# Side-chain recognition between a minibinder and YhbY

The target was the bacterial ribosome assembly RNA-binding protein YhbY.

Target sequence: MAELTGAQRKYLRGMAHYLKPVVQVGKNGLTDAVVESIDEALDIHELIKVRISDPGGQKRELSHEIADRTGSAWVGMVGFVLTLYRQQADPEKRTIELPG

Starting binder sequence: DSEDEDKEFFYEYFMELFKRNGVPPEEAEYVFYKAAGPFLYAIETKGPDREEIERLAEEVFAAFLRERARQ

Here is the predicted structure of the unmutated complex.
């Protein structure tokens, strides 16, 4: 997937401000089951929030690992909630139209 | 990004403000994600200083108290 422009990232953050997290990464970390849950949520919604439980104080590093393992774009993070975007491969299933 | 740091400061200040006033963390988090979106957008676009960010958090808390008083 092509890297998001600054304008596209801001657009996605604006859309995301009112979303609630749909997946939580618990104290057991980024397990294969959690990755699969995030992958499925991205296929359905394209833009999601993930709540991170971070007992080790490395939430930022974990947030980027999540994006890498799911092939999604890291859009933003506030507190313990990460915003991710991954465009649906099937054009007919897409729900979000990026500017530009 | 400096706005990312300012949004994180806003979140941390907000959560501590609610905690000091006896609001359970899960309720404070719910209020934050429900009500703070416009303030996060303003922080991102206008770059207020930390004192102004504190005032923004206080405004959300004041609104929370008024809403509770009506119930």
């Amino acid at each position: 997937m092509a890297e998001l422009t600054g304008a596209q990232r801001k657009y996605l953050r604006g859309m995301a401000h009112y979303l609630k997290p749909v997946v939580q990464v618990g104290k057991n970390g980024l397990t294969d089951a959690v990755v699969e849950s995030i992958d499925e949520a991205l296929d359905i919604h394209e833009l999601i929030k993930v709540r991170i439980s971070d007992p080790g104080g490395q939430k930022r590093e974990l947030s980027h690992e999540i994006a890498d393992r799911t092939g999604s774009a890291w859009v933003g993070m506030v507190g313990f909630v990460l915003t991710l975007y991954r465009q649906q491969a099937d054009p007919e299933k897409r729900t979000i139209e990026l500017p530009g | 990004d400096s706005e990312d740091e300012d949004k994180e400061f806003f979140y941390e200040y907000f959560m501590e403000l609610f905690k000091r006033n006896g609001v359970p963390p899960e309720e404070a988090e719910y209020v934050f994600y429900k009500a703070a979106g416009p303030f996060l957008y303003a922080i991102e676009t206008k770059g207020p200083d930390r004192e102004e960010i504190e005032r923004l958090a206080e405004e959300v808390f004041a609104a929370f108290l008024r809403e509770r008083a009506r119930q």

All structures and changes in binding described here were computed, and none was measured in an experiment.

## The binder's first and second helices

The first step combined K7M, Y30E and K34Q, and was predicted to strengthen binding greatly. The starting design had no reliable placement on the target, whereas this variant did. Binder Met7 lay against target Arg13, His17 and Val78, binder Glu30 formed a salt bridge with target Arg51, and binder Gln34 rested on target Lys20. Removing two lysines and adding an acid probably suited this basic surface, although no single substitution could be credited. All three were carried forward.

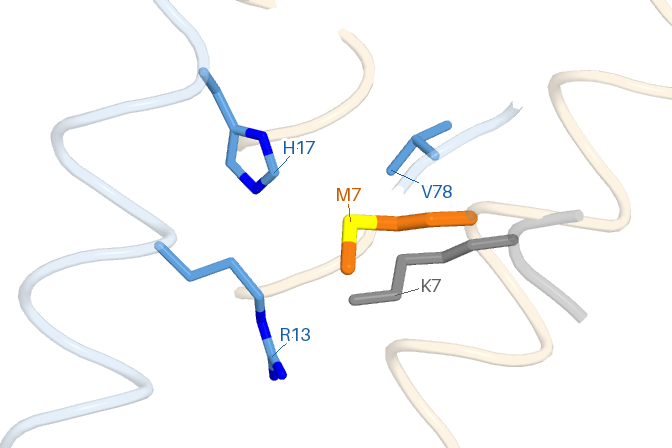
K7M beside target Arg13, His17 and Val78, with the old side chain in gray, the new one in orange and target residues in blue. Each close-up shows one of several predicted models, with close polar atoms joined by dashes; the description keeps to bonds found in a majority of the models.

With D4Y, the modelled interaction got weaker than in the best design so far. Binder Asp4, in helix 1, had paired with the charge of target Arg13. Tyrosine instead lay against Arg13 and target Met77, hydrogen bonding to the latter's backbone. Meanwhile binder Met7 lost target Val78, and binder Glu8 lost its bonds to target Lys59 and Gly79, suggesting that the ring disturbed its neighbours. Aspartate was retained.

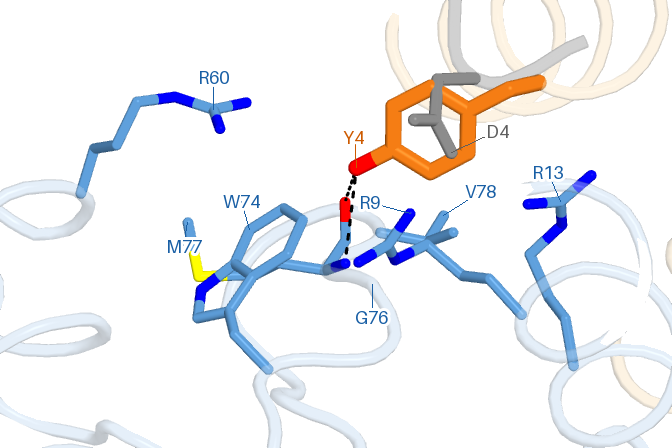
D4Y among target residues including Arg9, Arg13, Met77 and Val78.

Together, D1Q, Y11H and Y41P were predicted to weaken binding severely. Binder Asp1 had formed salt bridges with target Arg9 and Arg13, binder Tyr11 had covered target Gly79, and binder Tyr41 had met target Gly14, His17 and Tyr18. The variant could not be placed with confidence and was dropped. Proline may have disrupted helix 2, but its effect was not isolated.

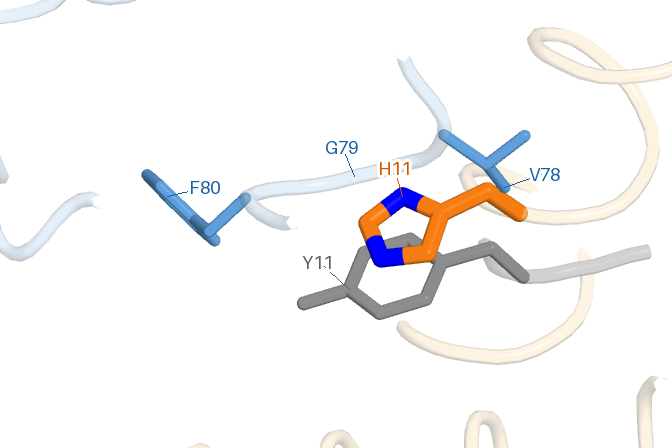
Y11H near target Val78, Gly79 and Phe80.

## The target helix around His17

E44D, made alone, was predicted to strengthen binding and was kept. In binder helix 2, Asp44 preserved the glutamate's packing and salt bridge with target Arg13 and its hydrogen bond to target His17, while also settling against that histidine. The shorter acid perhaps fitted more snugly, outweighing a lost hydrogen bond between binder Tyr33 and the backbone of target Phe80.

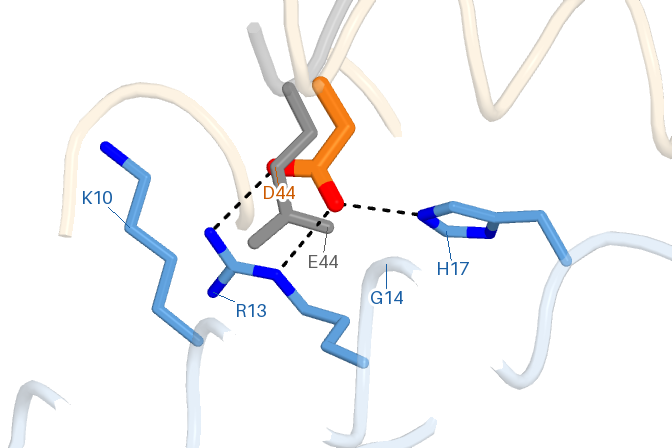
E44D beside target Lys10, Arg13, Gly14 and His17.

The modelled interaction became far weaker with L40S. Binder Leu40 had leaned on target His17, and with serine no dependable binding arrangement emerged. A small polar side chain presumably could not replace leucine's nonpolar surface or its preference for a helix, so leucine stayed.

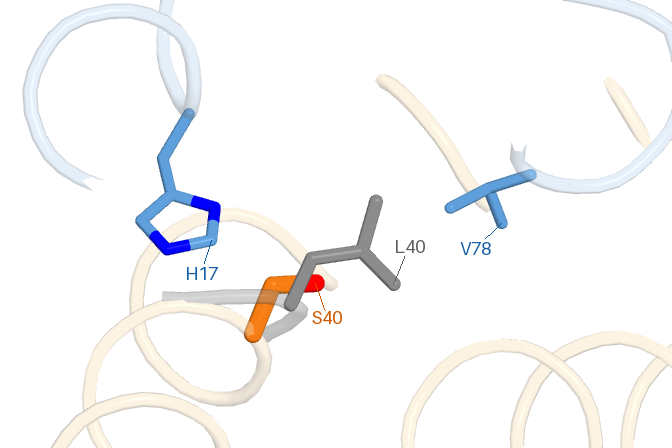
L40S near target His17 and Val78.

The next step paired F39Y with Y41H, and the modelled interaction got stronger. Binder Tyr41 had been touching target His17 and Tyr18; histidine kept both, reached target Gly14 and hydrogen bonded to Tyr18. Binder Tyr33 regained its bond to target Phe80, and binder Gln34 its contact with target Lys20. Neither residue at binder position 39 engaged the target consistently, making His41 the likelier, though unproven, contributor. Both substitutions entered the best design so far.

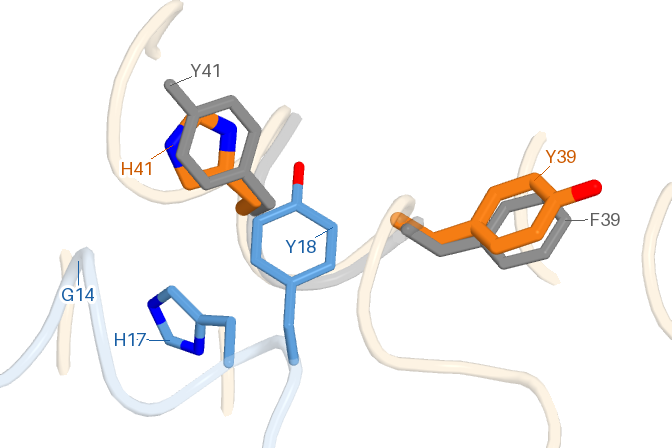
Y41H and F39Y with target Gly14, His17 and Tyr18.

E8Q with H41T was predicted to weaken binding sharply. Binder Gln8 kept the hydrogen bond to the backbone of target Gly79 but, being neutral, lost the salt bridge to target Lys59. Binder Thr41 merely touched target Tyr18, and binder Met7 slipped off target Val78. Either the missing charge or the missing ring could have mattered, and neither substitution was kept.

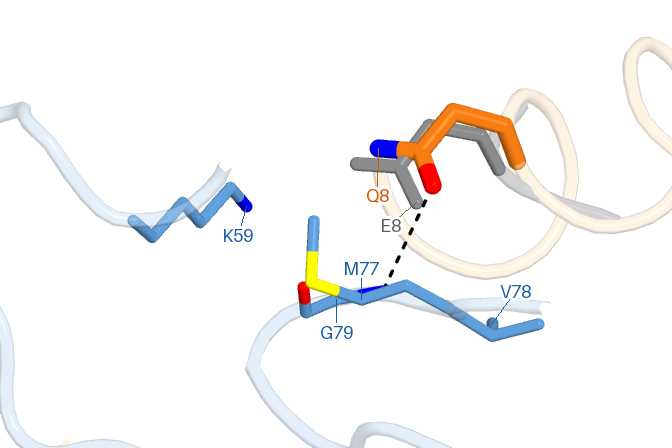
E8Q beside target Lys59, Met77, Val78 and Gly79.

## The target's strands and neighbouring surface

Combining Y11F and A36E made the modelled interaction much weaker. Binder Phe11 added target Phe80 to tyrosine's contact with Gly79, and binder Glu36 formed a salt bridge with target Lys49 where alanine had no lasting partner. Further contacts appeared, but binder Gln34 left target Lys20 and binder His41 lost its hydrogen bond to target Tyr18. These exchanges did not readily explain the decline, and the pair was discarded.

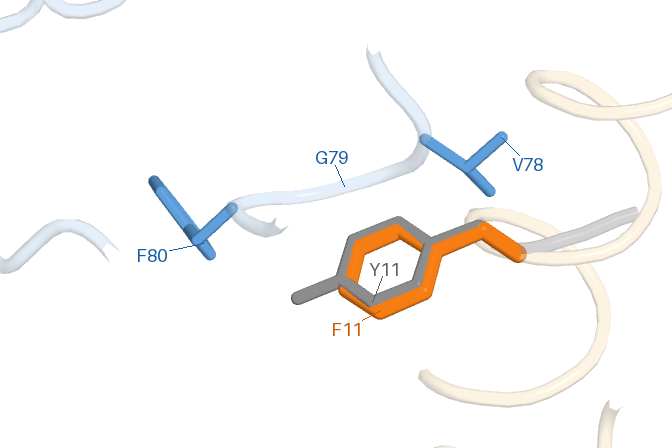
Y11F against target Val78, Gly79 and Phe80.

E29D, Y33L and L40E were together predicted to weaken binding greatly. Binder Asp29 gained a salt bridge to target Arg51, which glutamate had only grazed. Binder Leu33 kept tyrosine's contacts with target Arg51 and Val81 and added Pro21, but lost the hydrogen bond to Phe80. Binder Glu40 still touched target His17, though with a charge replacing a nonpolar group. Helix 1 may also have loosened, since binder Met7 lost target Arg13 and His17, and binder Glu8 lost target Lys59. The set was rejected.

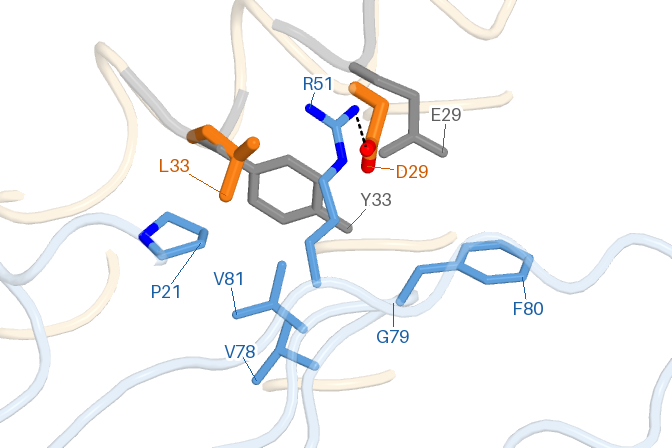
Y33L and E29D among target residues including Pro21, Arg51, Phe80 and Val81.

When A36E was made alone, the modelled interaction got far weaker. The salt bridge to target Lys49 reappeared and binder Leu40 reached target Val78, but binder Glu8, Gln34 and His41 respectively lost the salt bridge to target Lys59, the contact with Lys20 and the hydrogen bond to Tyr18. The new ion pair may have pulled the binder out of position. This substitution could thus account for the earlier result with Y11F, and alanine remained.

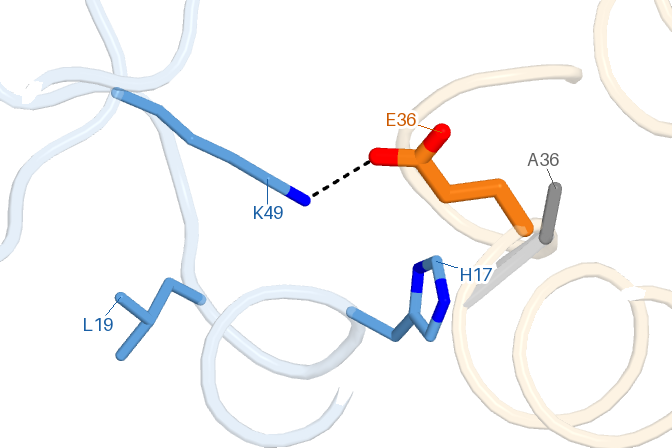
A36E near target His17, Leu19 and Lys49.

P38Y was predicted to weaken binding drastically. Binder Pro38 had nestled against target Tyr18, whereas the tyrosine variant found no convincing position. Although proline often disrupts helices, here its compact ring or its influence on the shape of helix 2 apparently suited the site, and it was preserved.

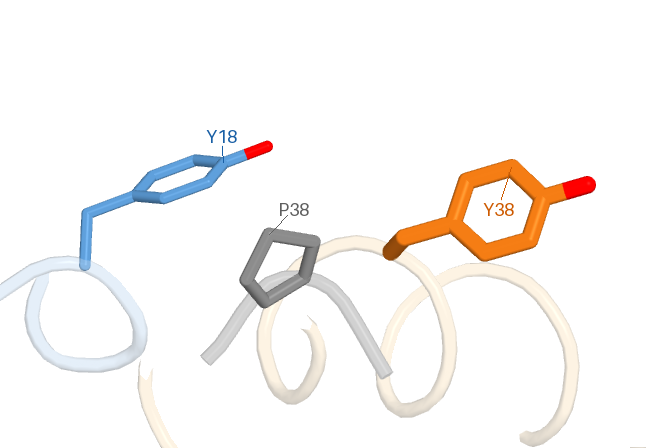
P38Y beside target Tyr18.

With Y11S and Q34W, the modelled interaction became much weaker. Binder Tyr11 and Gln34 had rested on target Gly79 and Lys20 respectively, and the altered binder had no trustworthy placement. Stripping the ring from one site or crowding the other might have been responsible. Neither substitution was adopted.

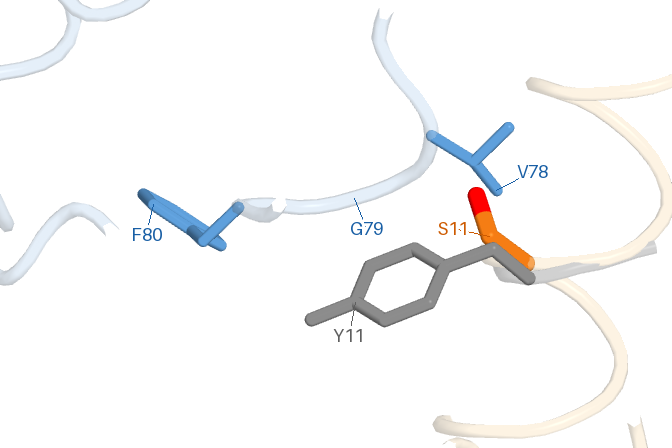
Y11S laid onto the earlier design's pose, near target Val78, Gly79 and Phe80.

## The binder's N-terminal end and third helix

E3P, F14T and A35M left predicted binding about the same. Binder position 3 only brushed target Arg13 before and after, and positions 14 and 35 had no persistent target partners. Binder Asp1 lost its salt bridges to target Arg9 and Arg13, and binder Asp4 its bridge to Arg13, suggesting that these terminal pairings contributed little. The best design so far was unchanged.

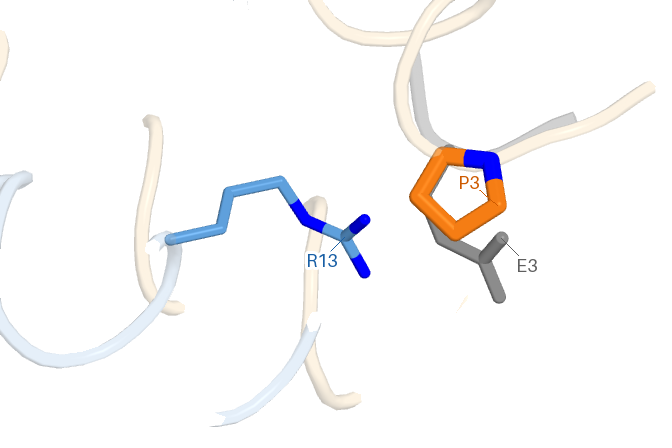
E3P near target Arg13.

After E54R, the modelled interaction was essentially as strong as before. Neither side chain at this position in binder helix 3 held on to the target, which probably explained the tolerance of a charge reversal. The hydrogen bond from binder His41 to target Tyr18 disappeared, so that bond alone seemed dispensable. The substitution was not carried forward.

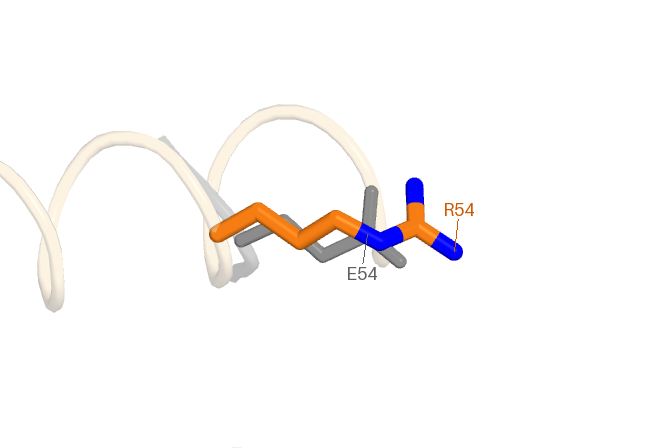
E54R, with no target residue close enough to be drawn.

## The target's Gly79 loop and Arg13 patch

Y11F, F14T and G47D produced no appreciable change in predicted binding. Binder Phe11 covered target Phe80 as well as Gly79, binder Glu29 engaged target Arg51 and Phe80, and binder positions 14 and 47 remained without regular target contacts. The hydroxyl of binder Tyr11 therefore appeared unnecessary, but the best design so far stood.

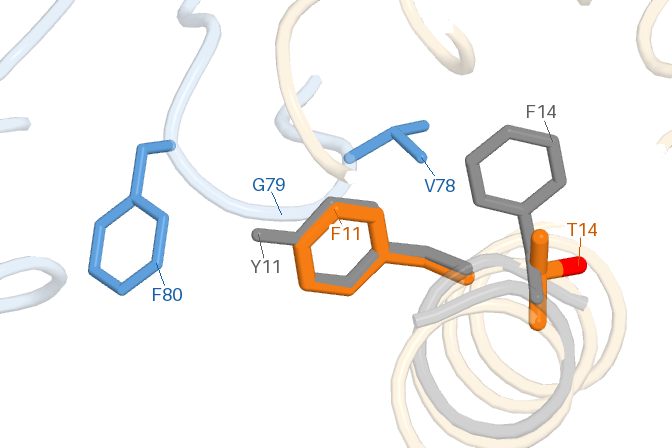
Y11F and F14T with target Val78, Gly79 and Phe80.

The combination of D1S, Y11D and F32Y was predicted to weaken binding greatly. Binder Asp1 had paired with target Arg9 and Arg13, while binder Tyr11 and Phe32 had lain against target Gly79 and Val78 respectively. No reliable complex emerged, and the variant was set aside. Added polarity at the two packing sites was a plausible cause, though not separately tested.

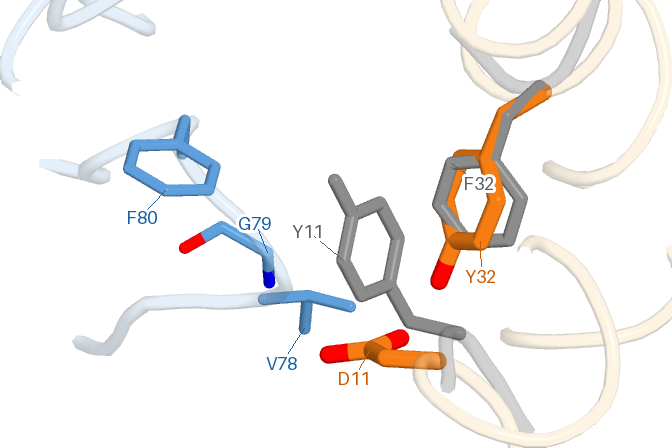
Y11D and F32Y laid onto the earlier design's pose, near target Val78, Gly79 and Phe80.

The modelled interaction got weaker with D1S, Y11F and D44E. Binder Ser1 gave up the terminal salt bridges, and binder Asp4 lost target Arg9, although binder Phe11 and Glu29 gained target Phe80 and Arg51 respectively. Binder Glu44 kept its polar bonds but no longer packed against target His17. This agreed with the earlier preference for aspartate, without excluding a cost from the other substitutions. None was retained.

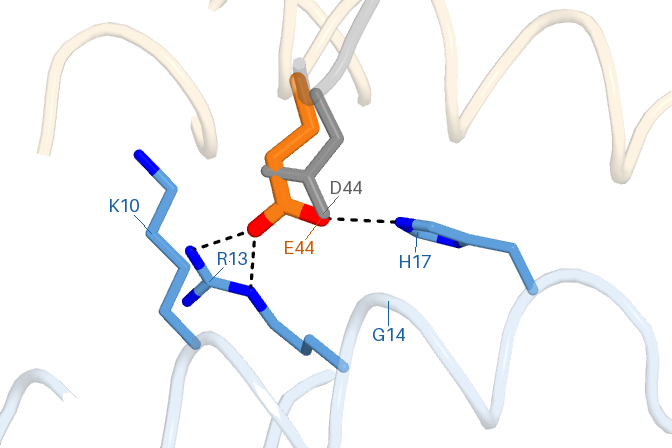
D44E beside target Lys10, Arg13, Gly14 and His17.

L40F with D44Q was predicted to weaken binding severely. Binder Leu40 and Asp44 had both pressed against target His17, with the aspartate also hydrogen bonding to it and pairing with target Arg13. The variant lacked a well-defined placement and was dropped. Extra bulk at position 40, lost charge at position 44, or both may have spoiled the fit.

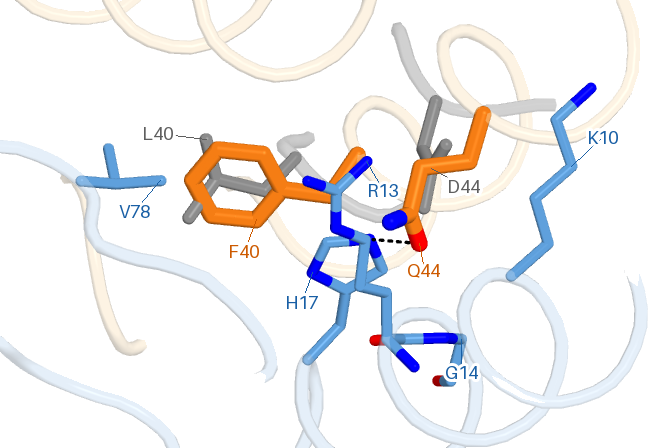
D44Q and L40F among target residues including Arg13, His17 and Val78.

## The interface as a whole

The best design overall carried K7M, Y30E, K34Q, F39Y, Y41H and E44D. It had a confidently modelled interface and was predicted to bind far more strongly than the starting design.

Final binder sequence: DSEDEDMEFFYEYFMELFKRNGVPPEEAEEVFYQAAGPYLHAIDTKGPDREEIERLAEEVFAAFLRERARQ

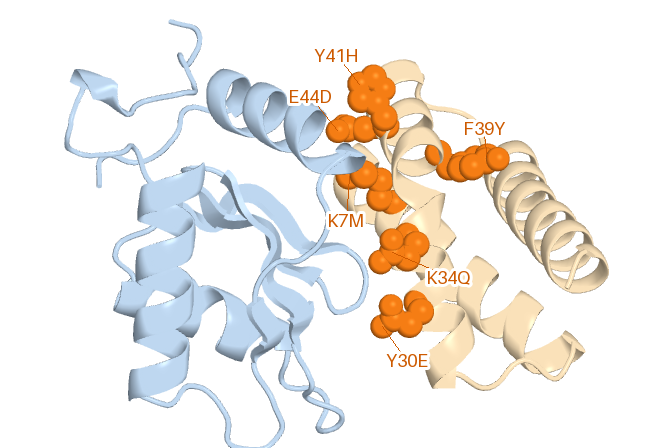
The final complex, with the target in pale blue, the binder in pale orange and side chains that differ from the start as orange spheres.

The predictions favored a binder that met YhbY's basic residues with well-placed acids: Glu8 for target Lys59, Glu30 for target Arg51, and the short Asp44 for target Arg13. Around target His17 and Tyr18, they favored nonpolar binder Met7 and Leu40, compact Pro38 and the polar ring of His41. Across target Val78 to Val81, the preferred designs placed aromatic rings at binder positions 11, 32 and 33, while neutral binder Gln34 met target Lys20. Many of these preferences rested on combined substitutions; those at binder positions 38, 40 and 44 were tested singly.

The predictions argued against tyrosine at binder positions 4 and 38, serine at 40 and glutamate at 36. They favored preserving the existing fit over adding a salt bridge that came at the expense of contacts elsewhere.